# Nanobody contacts on the BRCT domain of Thermotoga DNA ligase

The binder, a nanobody, covers a mixed surface on the BRCT domain of DNA ligase from Thermotoga sp. Helices there present hydrophobic side chains among charged ones, and neighbouring loops add polar groups and exposed backbone.

Target sequence: MKLDILKGLTFAVTGTLKNFTREEIVEFFEKLGAKVVNSVSRNTDYLIVGENPGSKYEKAKMLKVKTMSEEEFLEFVRKRAELKGYNFDE

Starting nanobody: EVQLVESGGGVVQPGGSLRLSCAASGFTLSNSINYWYRQAAGIERELIASIARSGSTSYVDSVKGRFTISRDNSENTMYLQMNSLRAEDTGLYYCAALRFGTGGSVYLRFYWGQGTLVTVSS

The two are predicted to dock like this:
Amino acid sequence: MKLDILKGLTFAVTGTLKNFTREEIVEFFEKLGAKVVNSVSRNTDYLIVGENPGSKYEKAKMLKVKTMSEEEFLEFVRKRAELKGYNFDE
Amino acid sequence: EVQLVESGGGVVQPGGSLRLSCAASGFTLSNSINYWYRQAAGIERELIASIARSGSTSYVDSVKGRFTISRDNSENTMYLQMNSLRAEDTGLYYCAALRFGTGGSVYLRFYWGQGTLVTVSS
């Protein structure tokens, strides 16, 4: 079962995150209904930028893909959950 | 049953210090993302500090250098050390935690404490 909090959105991640391992952030996206991709494209809605970002950051700038810090992303998730009427559980 | 219980609030002079505590029960605090928020009268609750699952910390500019968030995993408790307090730091301070499922469970849950009052006045 998946939540629909991020349904319809495609994300990529670059750099090191403070709250998630690589495996954990992929699982987090999947549980919230997002698509996660390994390469940034024009179809990527947001790039989540951690510490020491790599080539994906440069590609996102070239393609004008929106970026978020990890903190911005978590606040985005919280607000979107409220908008969709979640009570903090499935 | 999940609970977050704040303590340590009180009345203090400008320039003084307080240490707030947030004791968690019903879950492991370090397996969540932990926050301190504050709310002054007539103002929206604002995020002021966070500590990641990794232990990395983040602060808003208005408290940077004065406040320190920390976590004691053996006590399942987090802290906010507040130094160089100012009148504008007066407010109700809340701890909060963001829990989310790992493995087979699918959940996203945000928990608030009840708040502890900090008053900075001469």
């Amino acid at each position: 079962m998946k939540l629909d909090i991020l349904k319809g959105l495609t994300f990529a991640v670059t750099g090191t995150l403070k709250n998630f391992t690589r495996e954990e952030i992929v699982e987090f996206f999947e549980k919230l209904g997002a698509k996660v991709v390994n390469s940034v494209s024009r179809n990527t809605d947001y790039l989540i930028v951690g510490e020491n970002p790599g080539s994906k950051y440069e590609k996102a700038k070239m393609l004008k893909v929106k970026t978020m810090s990890e903190e911005e992303f978590l606040e985005f998730v919280r607000k979107r959950a409220e908008l969709k009427g979640y009570n903090f559980d499935e | 049953e999940v609970q977050l219980v704040e303590s340590g609030g009180g009345v203090v002079q400008p320039g003084g210090s307080l240490r707030l505590s947030c004791a968690a029960s019903g879950f492991t605090l370090s397996n969540s993302i932990n926050y301190w928020y504050r709310q002054a009268a007539g103002i929206e609750r604002e995020l002021i500090a966070s500590i990641a699952r990794s232990g990395s910390t983040s602060y808003v500019d208005s408290v940077k250098g004065r406040f320190t968030i920390s976590r004691d995993n053996s006590e399942n408790t987090m802290y906010l050390q507040m130094n160089s307090l100012r009148a504008e730091d007066t407010g109700l301070y809340y701890c909060a935690a963001l829990r989310f499922g790992t493995g087979g469970s699918v959940y996203l849950r945000f928990y608030w404490g009840q708040g502890t009052l900090v008053t900075v006045s001469s």

All structures and binding effects here are model predictions, and experiments might show otherwise. Numbering is sequential along each chain, with no antibody scheme. Each step modifies the parent, meaning the best design so far.

## 1. V106I

In the binder's CDR3, Val106 rests against target Met1, Leu3 and Lys31. V106I pushes predicted binding downward and is dropped. The variant has no reliable pose, so its contacts are unknown, but the site may fit valine too closely to take another carbon.

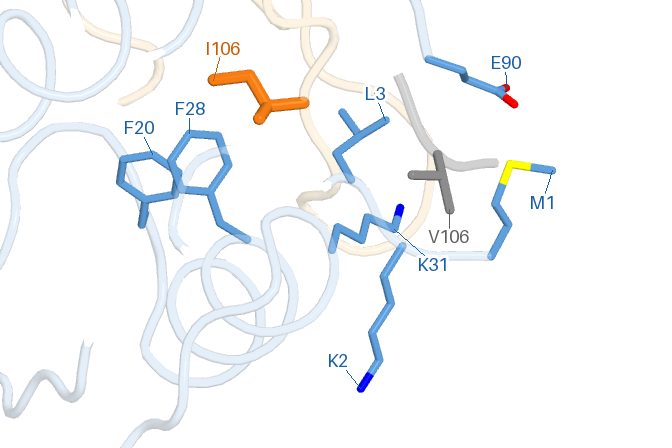
V106I overlaid on the parent's pose, with the old side chain gray, the new one orange and target residues, including Met1, Leu3 and Lys31, blue. Here and below, any dashes link polar atoms that lie close in one sampled model; some don't hold up in repeat predictions, and the text doesn't count them.

## 2. V106K

V106K gives the same position, beside target Leu3 and Lys31, a long, positive side chain. Against the parent, it likely loses on binding, so valine stays. No dependable pose emerges. Repulsion from target Lys31 may contribute, though the isoleucine result suggests that shape also matters.

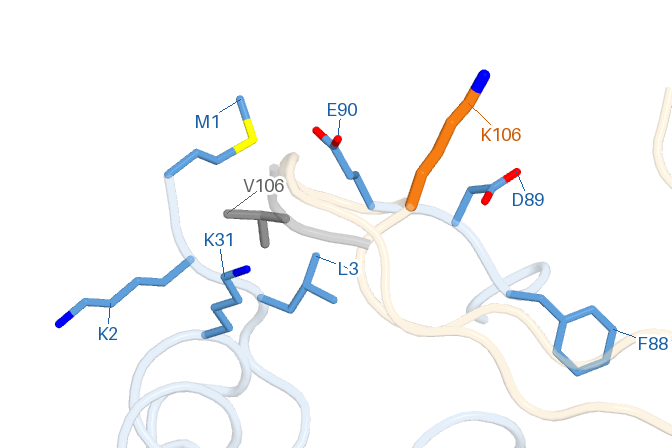
V106K overlaid on the parent's pose, with target Leu3, Lys31 and Phe88.

## 3. I33L, G101D and R109K

Binder Ile33 in CDR1 touches target Asn19 and Leu74. In CDR3, the Gly101 backbone hydrogen-bonds to target Lys31, and Arg109 forms a salt bridge with target Asp89. Together, I33L, G101D and R109K are predicted to make the nanobody bind far worse, and none is kept. The complex cannot be placed with confidence, and this step alone cannot apportion the loss.

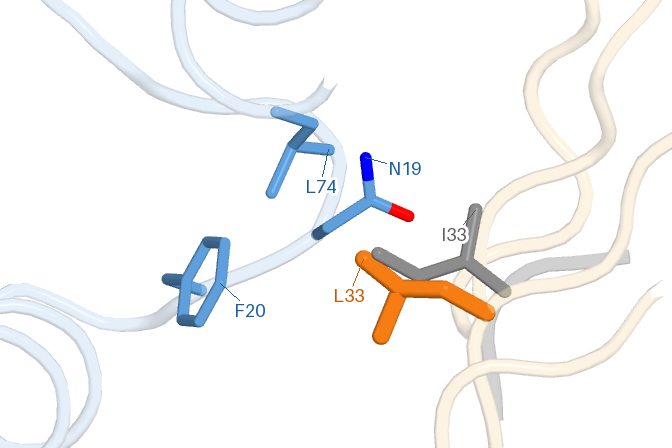
I33L with target Asn19, Phe20 and Leu74.

## 4. Y35F, R53H and G101Q

Binder Tyr35 grazes target Leu74, and binder Gly101 bonds to target Lys31. Arg53 in CDR2 hydrogen-bonds with target Asn19 and pairs with the charge of target Glu24. The model suggests that Y35F, R53H and G101Q leave affinity far lower than before, so the parent stands. The pose is uncertain. Histidine, shorter and mostly neutral, probably cannot maintain the salt bridge, but the other changes may share the blame.

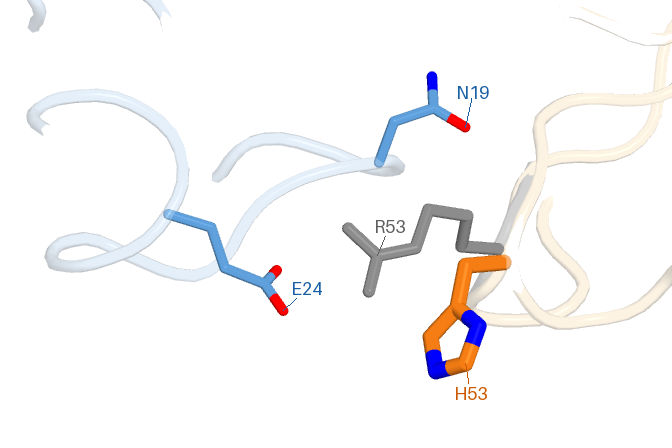
R53H overlaid on the parent's pose, with target Asn19 and Glu24.

## 5. S105D and F110R

The backbone of binder Ser105 hydrogen-bonds to target Lys31, while binder Phe110 lies against target Arg78 and Phe88. S105D with F110R pushes predicted binding upward, and this variant becomes the parent.

The new side chains do not explain the gain: Asp105 has no lasting contact, and Arg110 sits near the like charge of target Arg78. The pose shifts, however. Binder Ser54, Phe100 and Thr102 gain packing against target Lys18, Asn19 and Glu27, respectively, while binder Gly101 and Gly103 lose their bonds to target Lys31. The benefit may come from this reseating.

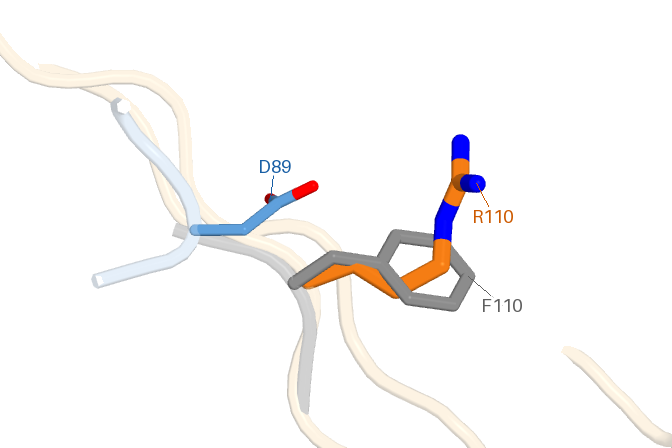
F110R with target Asp89, the earlier binder overlaid on the variant's pose.

## 6. A52Q and G101K

Binder Ala52 touches target Lys18, and binder Gly101 now just brushes target Phe28. Against the parent, A52Q with G101K likely loses on binding, and both are discarded. Gln52 adds hydrogen bonds to target Asn19 and Glu71, while Lys101 remains peripheral. Elsewhere, binder Phe100 leaves target Asn19, and binder Val106 leaves target Phe28 and Leu32. The lost packing may outweigh the new polar bonds.

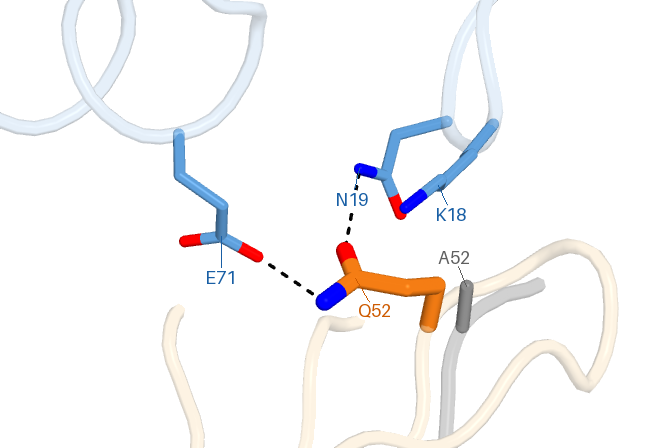
A52Q with target Lys18, Asn19 and Glu71.

## 7. G104Q

Binder Gly104 hydrogen-bonds through its backbone to target Lys31. With G104Q, the nanobody is expected to bind about as well as before, and the parent is retained. Gln104 only skims target Met1 and Lys31, and binder Thr102 loses contacts with target Glu27 and Lys31. This stretch of CDR3 seems able to give up some contacts at little cost.

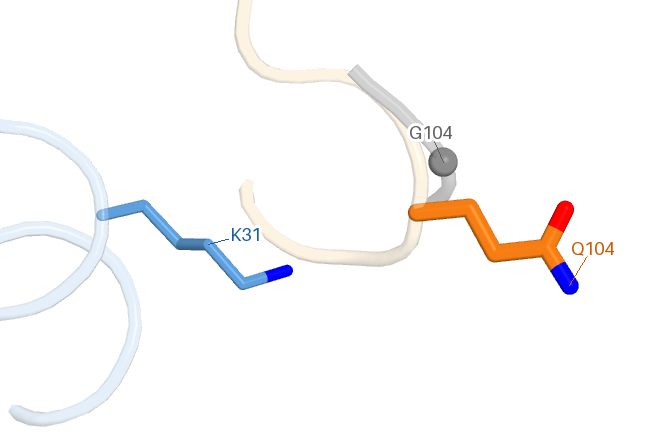
G104Q with target Lys31.

## 8. I33L

Binder Ile33 leans on target Asn19, and I33L now comes alone. The model suggests that it leaves affinity far lower than before, so isoleucine stays. There is no trustworthy pose to inspect. Because the two residues are isomers, shape is the likely issue: isoleucine branches next to the backbone, leucine one carbon farther out. This change could have been enough to cause the loss in step 3.

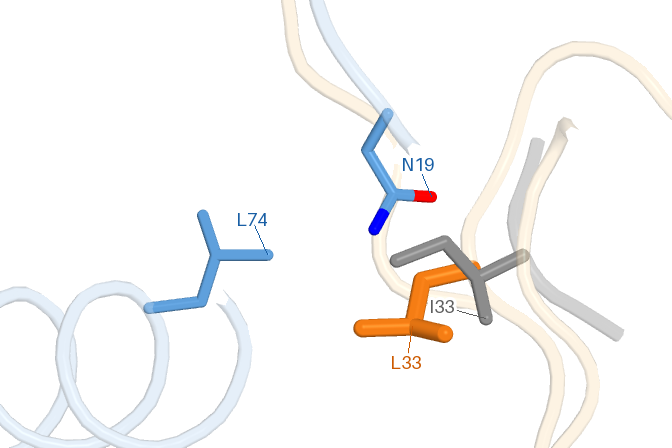
I33L with target Asn19 and Leu74.

## 9. A52S

A52S adds a hydroxyl to binder Ala52, which sits against target Lys18. Basically, predicted binding goes nowhere, and alanine is kept. Ser52 makes only glancing contact with target Lys18 and Asn19, while CDR3 gains some contacts and loses others. Either small side chain appears to fit.

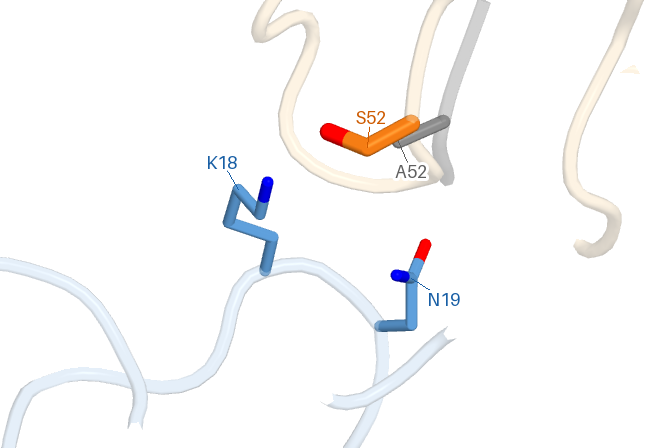
A52S with target Lys18 and Asn19.

## 10. R53Y

Binder Arg53 packs and hydrogen-bonds with target Asn19 and forms the salt bridge to target Glu24. Against the parent, R53Y likely loses heavily on binding and is rejected. The model settles on no clear pose. Tyrosine, like histidine in step 4, lacks arginine's flexible reach and dependable positive charge, which probably serve to link the target's loop and helix.

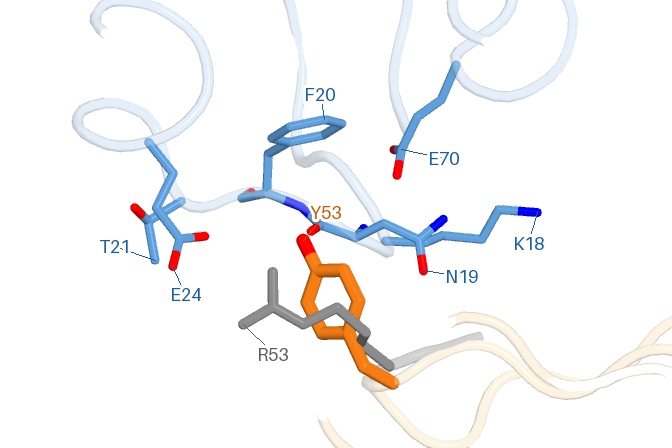
R53Y overlaid on the parent's pose, with target Asn19, Phe20 and Glu24.

## 11. L108E

Binder Leu108 nestles among target Val77, Arg78 and Phe88. L108E is predicted to make the nanobody bind worse and is not carried forward. The pose shifts, leaving Glu108 in faint contact with target Phe28, Val77 and Phe88, and other CDR3 contacts disappear. A carboxylate is probably too costly to bury in this largely hydrophobic patch, even with target Arg78 nearby.

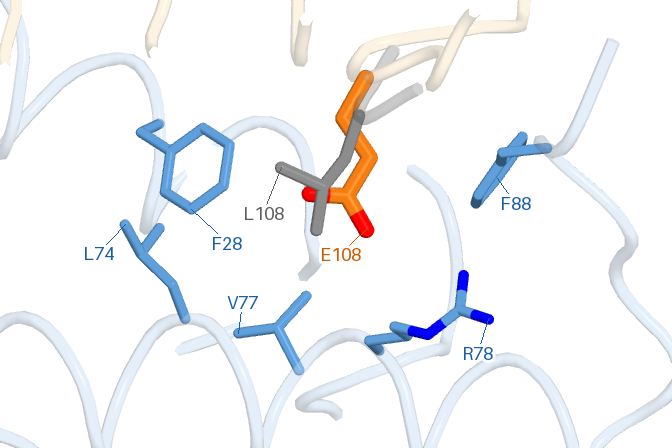
L108E with target Phe28, Val77, Arg78 and Phe88.

## 12. T102I, G104R and L108I

Binder Thr102 hydrogen-bonds to target Glu27 and Lys31 and touches target Phe28. Binder Gly104 also bonds to that lysine, and binder Leu108 meets target Val77, Arg78 and Phe88. The model suggests that T102I, G104R and L108I leave affinity higher than before, and all three enter the parent.

Ile102 lies against target Glu27, Phe28 and Lys31, Ile108 contacts target Phe28, Leu74, Val77 and Phe88, and Arg104 has no consistent partner. Binder Ser56 gains a hydrogen bond to target Glu51, and binder Arg110 is no longer close to target Arg78. Better hydrophobic fit and less repulsion are plausible reasons, though no single change can be credited.

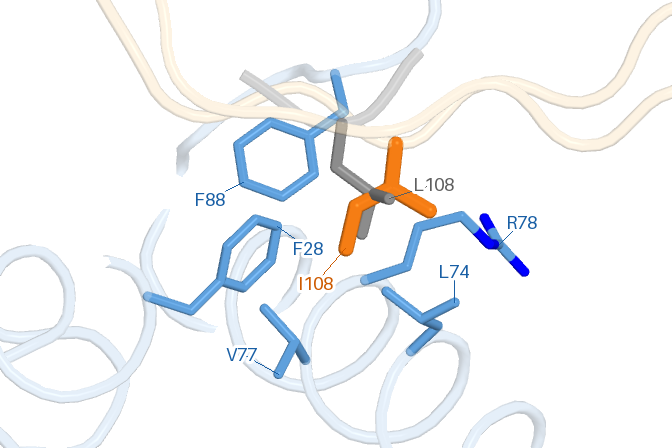
L108I with target Phe28, Leu74, Val77 and Phe88.

## 13. A52N, S54G and V106P

Binder Ala52 and Ser54 both touch target Lys18, with the serine also hydrogen-bonding to its backbone. Binder Val106 sits among target Leu3, Phe28, Leu32 and Phe88. A52N, S54G and V106P push predicted binding sharply downward and are dropped. No reliable pose remains. Glycine removes a bonding hydroxyl, proline restricts the CDR3 backbone and asparagine may crowd CDR2, so any of them could contribute.

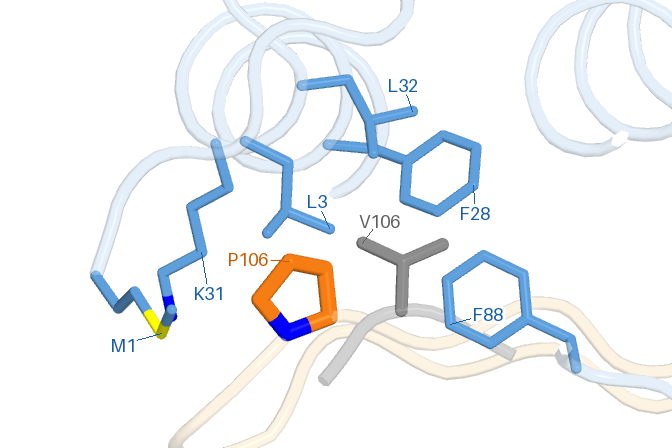
V106P with target Leu3, Phe28, Leu32 and Phe88.

## 14. I33H and S54W

Binder Ile33 now touches target Asn19 and Glu71, while binder Ser54 holds the backbone of target Lys18. Against the parent, I33H with S54W likely loses on binding by a wide margin, and neither is kept. The new contacts cannot be assigned with confidence. Both changes put rings beside the same target loop, where there may be too little room.

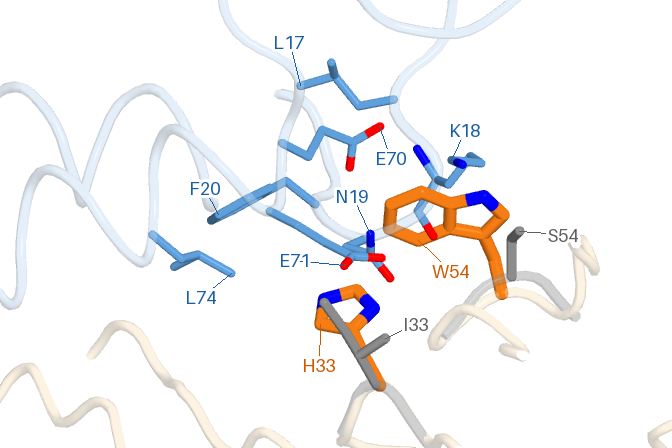
S54W and I33H overlaid on the parent's pose, with target Lys18, Asn19 and Glu71.

## 15. Y35W, S54G and R109K

Binder Tyr35 hydrogen-bonds to target Glu71, binder Ser54 to target Lys18, and binder Arg109 to the backbone of target Phe88 and Glu90. Y35W, S54G and R109K are expected to make the nanobody bind worse, so the parent stands.

Trp35 hardly reaches target Glu71, Gly54 keeps only the bond between backbones, and Lys109 bonds to the backbone of target Asp89 instead. Binder Ser56 also loses target Lys18 and Glu51. The loss may reflect thinner hydrogen bonding at several sites.

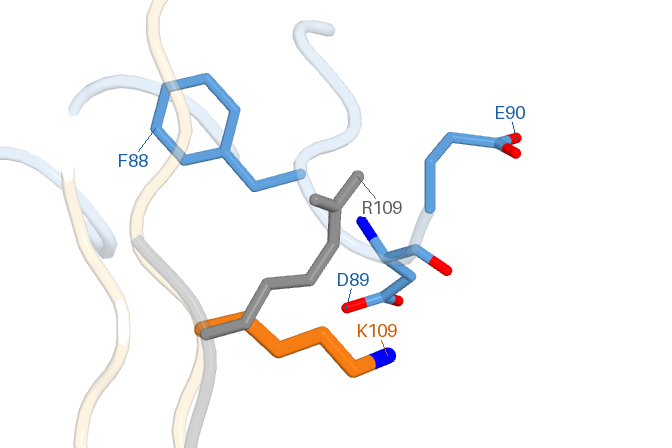
R109K with target Phe88, Asp89 and Glu90.

## 16. R109P

Binder Arg109 grips the end of the target chain, from Phe88 to Glu90. The model suggests that R109P leaves affinity far lower than before, and arginine stays. The variant has no convincing pose. Proline cannot donate the hydrogen bonds that arginine or lysine can, and it may also distort CDR3 beside Ile108.

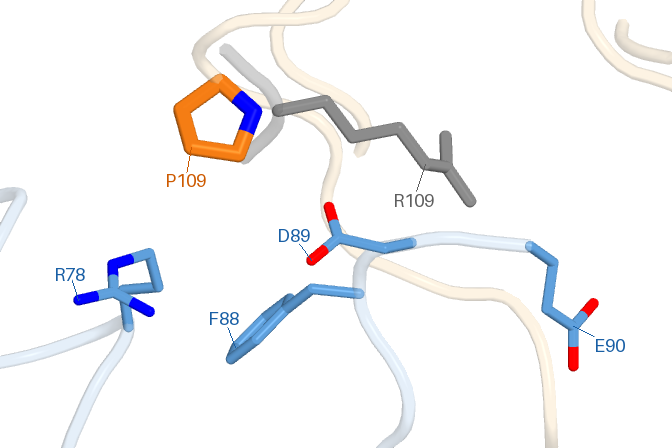
R109P with target Arg78, Phe88, Asp89 and Glu90.

## 17. F100V

Binder Phe100 lies against target Asn19, Phe20 and Leu74. F100V pushes predicted binding upward and joins the parent. Val100 contacts target Phe20 and Phe28, and binder Ile102 now reaches that same Phe20, although binder Ile33 and Tyr35 lose their packing against target Glu71. The smaller side chain may let CDR3 settle more closely onto the target's aromatic rings.

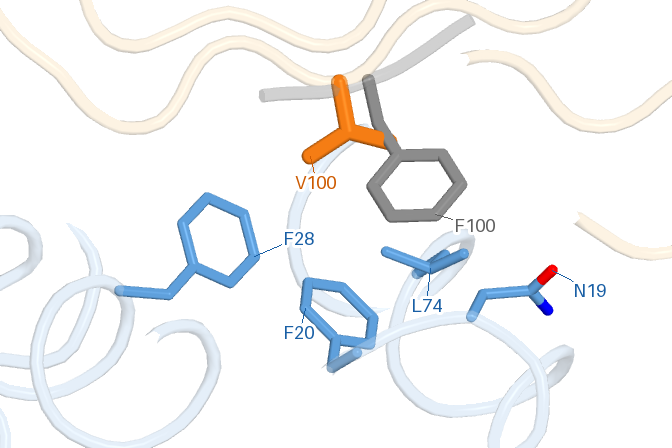
F100V with target Asn19, Phe20, Phe28 and Leu74.

## 18. R104D

Binder Arg104 only brushes target Lys31, and R104D reverses its charge. Against the parent, it likely loses heavily on binding, so arginine is kept. Asp104 finds no stable partner, and binder Arg110 is again near target Arg78. These contacts hardly explain so large a loss. Since glycine, glutamine and arginine are all tolerated here, longer-range repulsion from acidic target residues is one possibility.

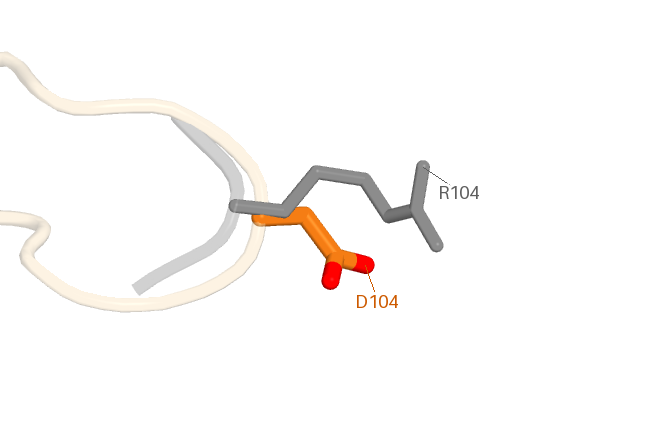
R104D, with no target residue near enough to be shown.

## The resulting design

The best design overall comes from step 17 and carries F100V, T102I, G104R, S105D, L108I and F110R, all in CDR3. It is predicted to bind far better than the starting nanobody, with moderate confidence in the modelled interface.

Final sequence: EVQLVESGGGVVQPGGSLRLSCAASGFTLSNSINYWYRQAAGIERELIASIARSGSTSYVDSVKGRFTISRDNSENTMYLQMNSLRAEDTGLYYCAALRVGIGRDVYIRRYWGQGTLVTVSS

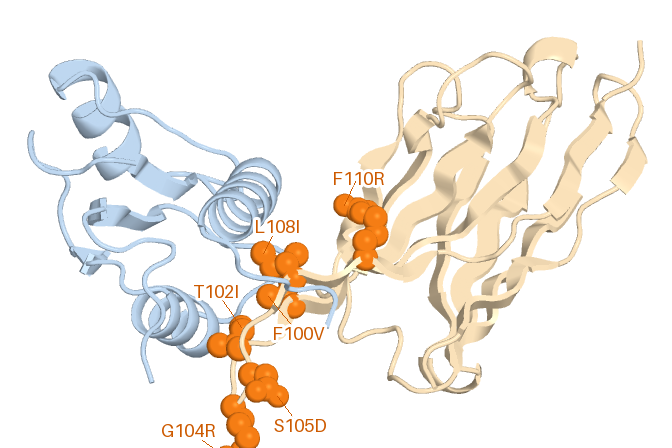
The whole final complex, with the target pale blue, the binder pale orange and side chains that differ from the start as orange spheres.

## What this target wants from a binder

The predictions favor branched aliphatic side chains in CDR3. Binder Val100 and Ile102 cover target Phe20 and Phe28, binder Val106 meets target Leu3 and Phe28, and binder Ile108 sits among target Leu74, Val77 and Phe88. Single changes support the two valines, while the isoleucines arrive as part of a group.

Around this core, they favor specific polar anchors: binder Arg53 for target Asn19 and Glu24, binder Ser54 for the backbone of target Lys18, and binder Arg109 for the end of the target chain. They also prefer isoleucine at binder position 33 and a small residue at 52.

The changes to avoid in the binder are leucine at 33, tyrosine at 53, larger residues at 106, proline at 109 and negative charge at 104 or 108. Replacements of binder Tyr35, Ser54 and Gly101 appear only in losing combinations, so keeping those residues is prudent but less firmly supported.